Substitutions in an antibody Fv against a ubiquitin-like domain

The target was a ubiquitin-like domain-containing protein from Thermoplasmata, and the binder was an antibody Fv.

Target sequence: MVRFTLKNITRDFSIRMDMPGDESIMEIRDTVEDYWGETDIVLVKDYYLLDFEKTVGEELADGDLVEIIPDPSMLRTSLYQVSER

Starting design: VH: DVQLQESGPSLVKPSQTLSLTCSVTGDSVSSGSWSWIRKFPGNRLEYMGYVESDGRTRYNPSLKSRISITRDTSKNQYYLDLNSVTTEDTATYYCANGSLEYWGQGTLVTVSA VL: DIVLTQSPATLSVTPGNSVSLSCRASQSILFAVHWYQQKSHESPRLLIKFTSILDSGIPSRFSGSGSGTDFTLSINSVETEDFGMYFCQQSYSAPRTFGGGTKLEIK

Every structure here was computed, and every statement about binding was inferred from those models, with nothing measured. H: and L: mark the binder's heavy and light chains, and unprefixed residues belong to the target. Numbering runs sequentially along each chain and follows no antibody scheme.

In the starting design, the heavy chain made mostly polar contacts. H:Ser33 hydrogen-bonded to Asp46, H:Glu52 formed a salt bridge with Lys45, and H:Ser53 bonded to Asp64 and the Asp62 backbone. The light chain surrounded the loop residue Tyr47 and laid L:Phe31 and L:Phe50 against a hydrophobic patch including Val42, Val44 and Ile69. Each new design was compared with the parent sequence, meaning the best so far.

Design 1. The substitutions were H:S31R+H:S33Y+H:S99R+L:R96G. The three serines had touched Gly63, Asp46 and the Asp46–Tyr47 pair, respectively, while L:Arg96 held the Asp46 backbone and leaned on Tyr48. The design ranked far lower and had no reliable pose. Bulky side chains may have crowded the Asp46 loop just as it lost the arginine's support, but no single substitution could be blamed.

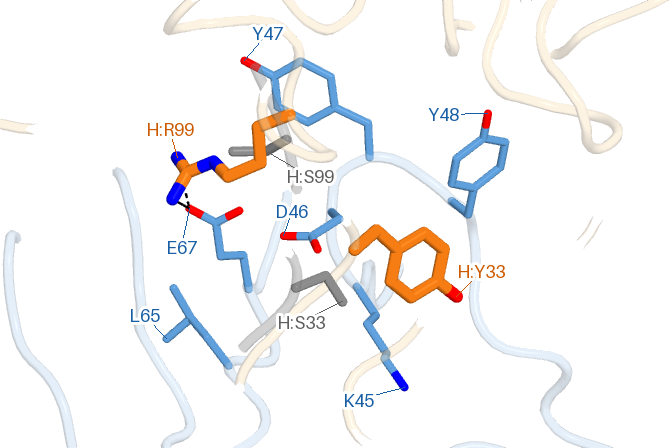
H:S99R and H:S33Y near Lys45, Asp46, Tyr47 and Tyr48, with old side chains gray, new ones orange and target residues blue. In every panel, a dashed line is a polar contact in that particular model; a bond that most other predictions lack is treated as absent in the text.

Design 2. In H:S30D+H:G32D+L:F31L+L:Y92Q, the first position had no steady contact, and H:Gly32 had shared a backbone hydrogen bond with Gly63. L:Phe31 had rested on Val42 and Pro72, and L:Tyr92 on Val82. Predicted affinity fell sharply, and the binder could not be placed with confidence. Adding carboxylates near an acidic surface while removing aromatic rings was a plausible cause.

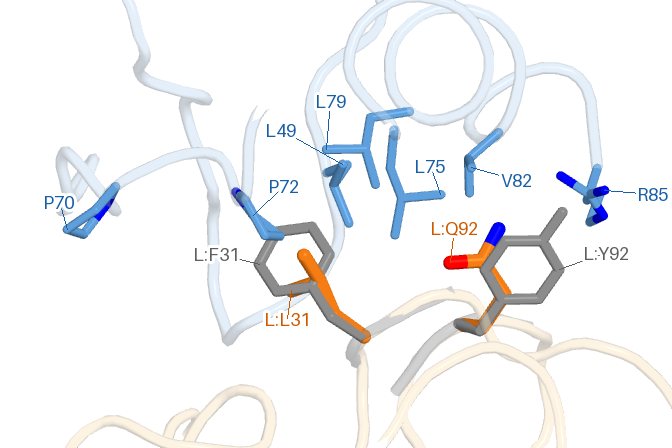
L:F31L and L:Y92Q, overlaid on the parent's pose, near Leu49, Pro70, Pro72 and Val82.

Design 3. This design carried H:S53L+H:D54E+L:I53P+L:S93I. H:Ser53 had bonded to Asp62 and Asp64, and H:Asp54 lay against Ala61. L:Ile53 only grazed Ile69 and Pro70, as L:Ser93 did Tyr48. It was expected to be a much weaker binder, with no dependable pose. Leucine could not replace the serine's side-chain hydrogen bonding, and proline may have distorted CDR-L2.

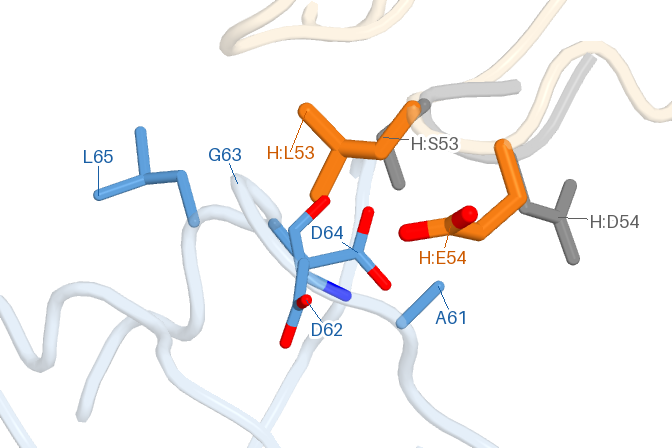
H:S53L and H:D54E, overlaid on the parent's pose, beside Ala61, Asp62, Gly63 and Asp64.

Design 4. Next came H:S99G+L:A32V+L:I53M+L:Y92S. H:Ser99 had sat against Asp46 and Tyr47, L:Ala32 had no steady partner, L:Ile53 brushed Ile69 and Pro70, and L:Tyr92 contacted Val82. The design ranked higher and became the parent sequence. All four new residues touched the target only lightly, but the pose shifted. H:Arg56 now bonded to the backbone of Gly57 and Leu60, while L:Ser91 lost its hold on Tyr47 and H:Glu52 came close to the like-charged Asp64. The new arginine anchor may have outweighed those costs, though which substitution caused the shift was unclear.

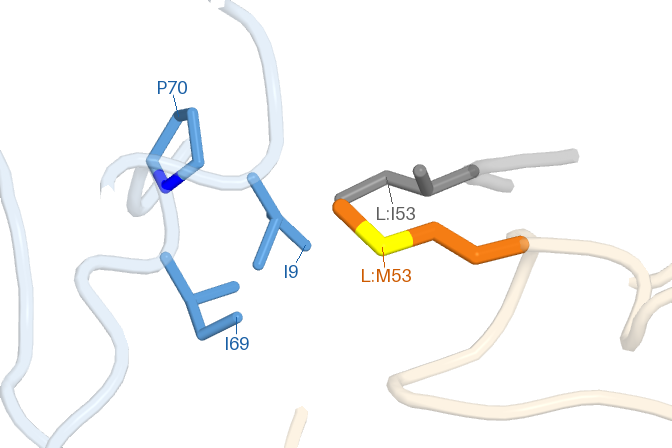
L:I53M beside Ile9, Ile69 and Pro70.

Design 5. H:R56Y replaced the CDR-H2 arginine bonded to the Gly57 and Leu60 backbone. The complex was predicted to be strongly destabilized, and its pose became uncertain. Arginine can donate hydrogen bonds to several carbonyls at once, and its charge suits the short acidic helix there. Tyrosine probably could not fill either role.

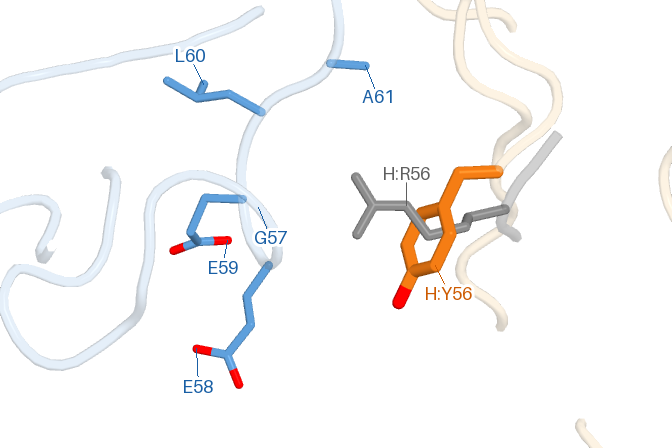
H:R56Y beside Gly57, Glu58, Glu59, Leu60 and Ala61.

Design 6. H:S33H exchanged the serine bonded to Asp46 for a larger polar ring. The design was predicted to bind worse. Histidine pressed against Lys45 and Asp46 and bonded to both, and L:Lys49 gained a bond to Tyr47, but L:Arg96 lost its bond to the Asp46 backbone. The ring may have nudged the loop out of a better fit, so the extra contacts brought no net benefit.

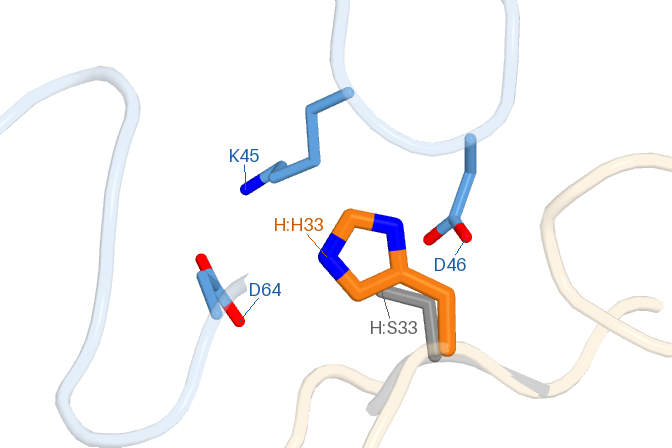
H:S33H with Lys45, Asp46 and Asp64.

Design 7. H:E101D shortened a CDR-H3 glutamate that, in the parent sequence, touched Tyr47 and hydrogen-bonded to it. Predicted affinity rose, and the substitution was carried forward. Aspartate made the same contacts, so these did not explain the gain. A shorter side chain might simply have given up less freedom on binding.

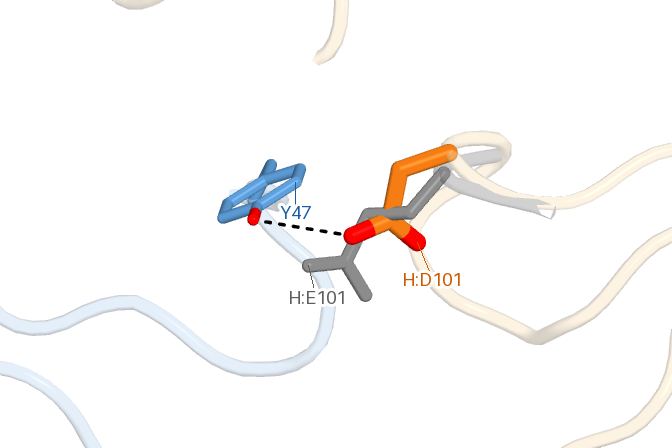
H:E101D next to Tyr47.

Design 8. H:E52K+H:R58N+L:F31N altered the glutamate paired with Lys45 and near Asp64, an arginine skimming Glu58, and the phenylalanine covering Val42, Ile69, Asp71 and Pro72. The design ranked far below the parent sequence and yielded no trustworthy pose. Likely contributors were a lysine facing Lys45 and a small polar amide on a largely hydrophobic patch.

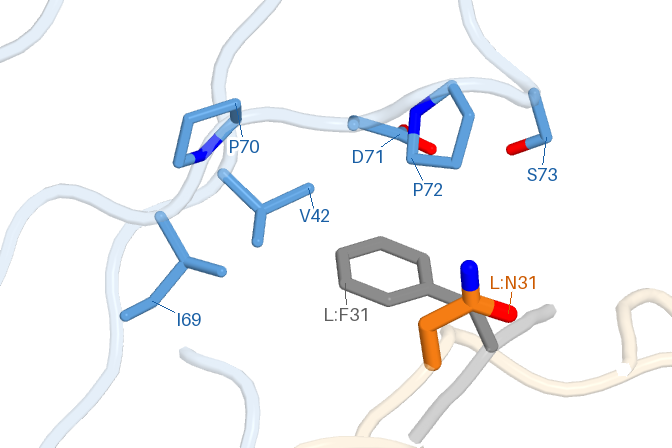
L:F31N, overlaid on the parent's pose, near Val42, Ile69, Pro70, Asp71 and Pro72.

Design 9. L:A94F enlarged a CDR-L3 residue whose backbone bonded to Tyr48. The result was expected to be a far weaker binder. Yet the backbone bond survived, the new ring lay against Tyr48, and L:Ser91 regained a bond to the Tyr47 backbone. The contacts did not account for the drop, though strain in the loop was one possibility.

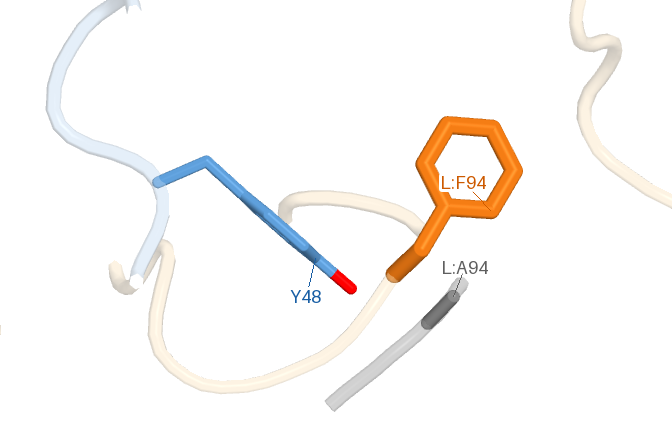
L:A94F beside Tyr48.

Design 10. The substitutions here were H:S33H+H:G98F+H:G99S+L:S92Y. H:Ser33 had bonded to Asp46, H:Gly98 lightly touched Asp46, H:Gly99 skimmed Asp46 and Tyr47, and L:Ser92 brushed Tyr48 and Leu49. Predicted affinity dropped steeply, and no convincing pose emerged. Histidine had already been unfavorable alone, and a phenylalanine in the short CDR-H3 may have crowded Asp46 further.

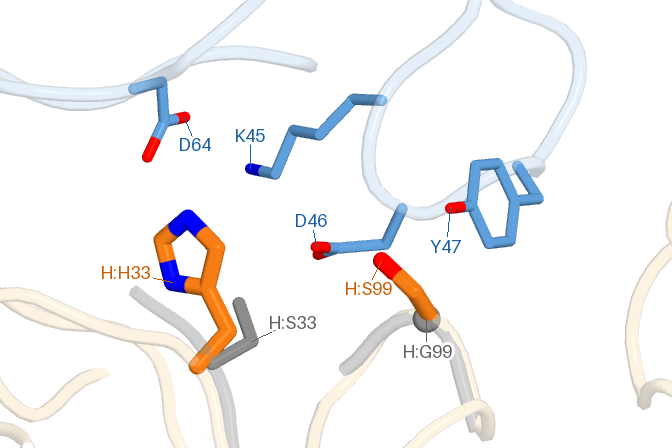
H:S33H and H:G99S, overlaid on the parent's pose, near Lys45, Asp46, Tyr47 and Asp64.

Design 11. H:S33P+H:S53G+L:F31Q changed the serines bonded to Asp46 and the Asp62 backbone, along with the phenylalanine spanning Val42, Ile69, Asp71 and Pro72. The design was predicted to bind much worse, and its placement was unreliable. It lost hydroxyls from the heavy chain and a hydrophobic ring from the light chain, which probably weakened both sides of the interface.

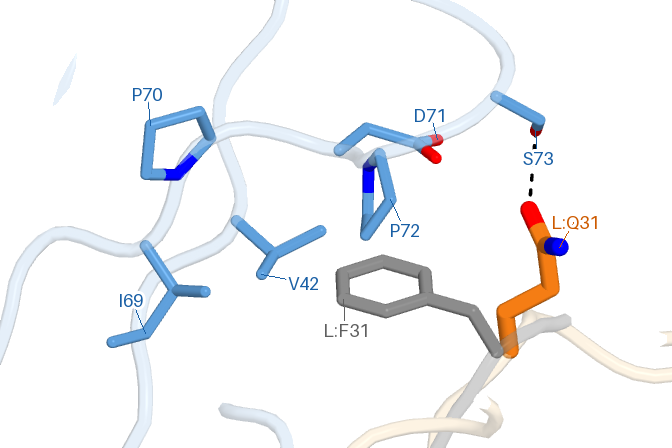
L:F31Q near Val42, Ile69, Pro70, Asp71 and Pro72.

Design 12. H:R56Y was tried again, now in the parent sequence containing H:Asp101, where the arginine still held the Gly57 and Leu60 backbone. Once more the design ranked far lower and lacked a settled pose. The repeat supported the idea that tyrosine could not stand in for this anchor.

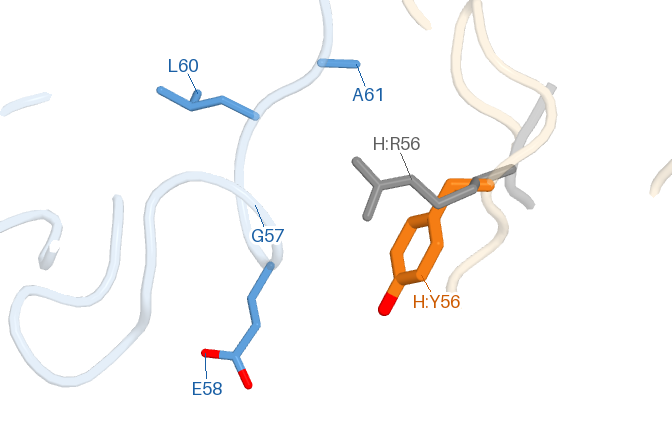
H:R56Y near Gly57, Glu58, Leu60 and Ala61.

Design 13. In H:D54Y+H:G98K+L:F50Y+L:A94V, the old residues had respectively rested on Ala61, grazed Asp46, covered Val44, Tyr47 and Ile69, and bonded to Tyr48 through the backbone. The set was predicted to destabilize the complex greatly, and no pose was well supported. Every side chain grew, so crowding was plausible, and the hydroxyl of L:Tyr50 may have been ill suited to its hydrophobic surroundings.

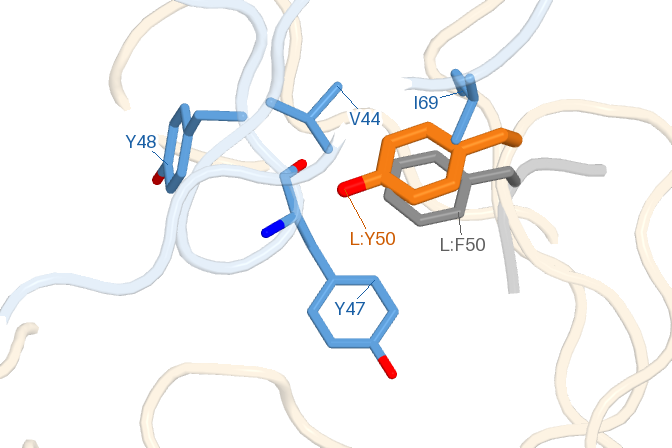
L:F50Y with Val44, Tyr47, Tyr48 and Ile69.

Design 14. H:G99S+L:L30I+L:S93E changed three residues in light contact: H:Gly99 with Asp46 and Tyr47, L:Leu30 with Leu49, and L:Ser93 with Tyr48. The design was expected to be a stronger binder and became the parent sequence. The restored H:Ser99 fitted against Asp46 and Tyr47, and L:Ile30 settled onto Leu49, while L:Glu93 stayed peripheral. L:Phe31 also reached Pro70, and L:Lys49 gained a bond to Tyr47 as H:Asp101 lost its own. Closer packing probably helped, although no substitution was tested separately.

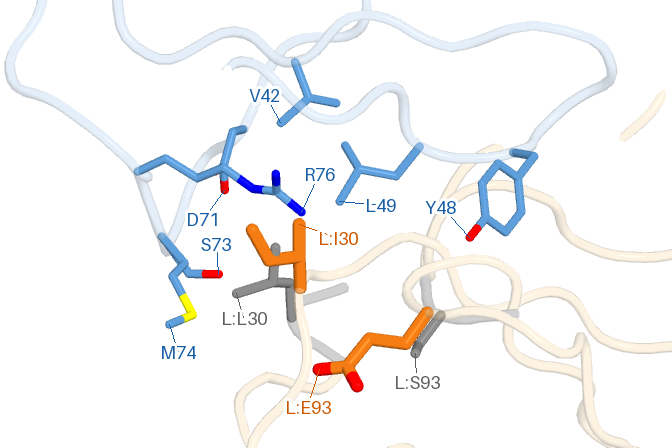
L:L30I and L:S93E near Tyr48, Leu49, Asp71, Met74 and Arg76.

Design 15. H:R56I put a branched hydrophobic residue in place of the arginine, which by then bonded to the backbone of Gly57, Glu58 and Leu60. Predicted affinity fell. Isoleucine made no lasting contact, and although H:Glu52 was no longer close to Asp64, this did not compensate. As with tyrosine, losing the arginine's backbone bonds was the likely cost.

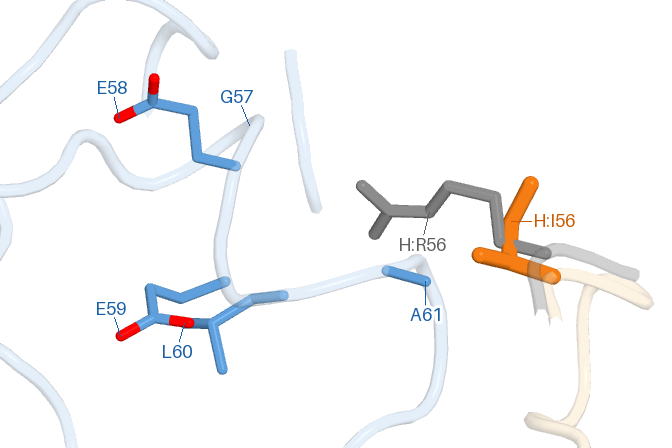
H:R56I beside Gly57, Glu58, Glu59, Leu60 and Ala61.

Design 14 was the best overall and ranked far higher than the start, with a moderately confident predicted interface. It carried H:E101D+L:L30I+L:A32V+L:I53M+L:Y92S+L:S93E, with H:Ser99 back as it began.

Final sequence: VH: DVQLQESGPSLVKPSQTLSLTCSVTGDSVSSGSWSWIRKFPGNRLEYMGYVESDGRTRYNPSLKSRISITRDTSKNQYYLDLNSVTTEDTATYYCANGSLDYWGQGTLVTVSA VL: DIVLTQSPATLSVTPGNSVSLSCRASQSIIFVVHWYQQKSHESPRLLIKFTSMLDSGIPSRFSGSGSGTDFTLSINSVETEDFGMYFCQQSSEAPRTFGGGTKLEIK

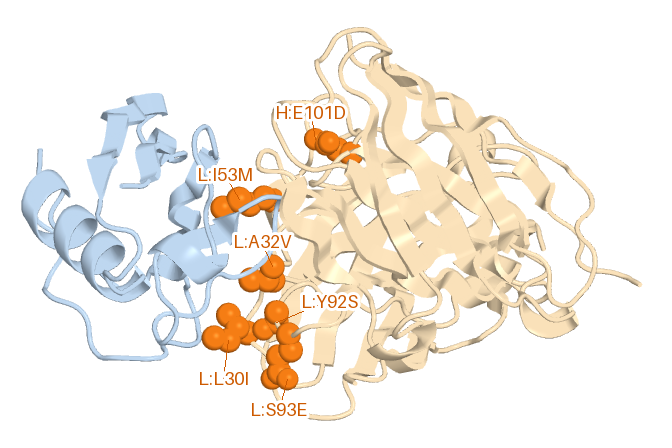
The whole final complex, with the target pale blue, the binder pale orange and side chains that differ from the start shown as orange spheres.

The predictions favored a close fit around the Asp46–Leu49 loop. That meant small serines at H:33 and H:99, L:His34, L:Leu46 and L:Lys49 around Tyr47, and L:Ser91, L:Ala94 and L:Arg96 along Tyr48. Branched hydrophobic residues at L:30 and L:32 suited Leu49, and phenylalanines at L:31 and L:50 covered the patch of Val42, Val44, Ile69, Pro70 and Pro72. On the polar side, the favored design paired H:Glu52 with Lys45 and used H:Arg56, supported by H:Arg58, to bind the backbone between Gly57 and Leu60. Aspartate was preferred to glutamate at H:101.

The clearest changes to avoid, by prediction, were tyrosine or isoleucine at H:56 and large rings at H:33 or L:94, even when those rings added contacts. Every design that replaced L:Phe31 or L:Phe50 also ranked far lower, but each carried other substitutions, so the case for those phenylalanines was less direct.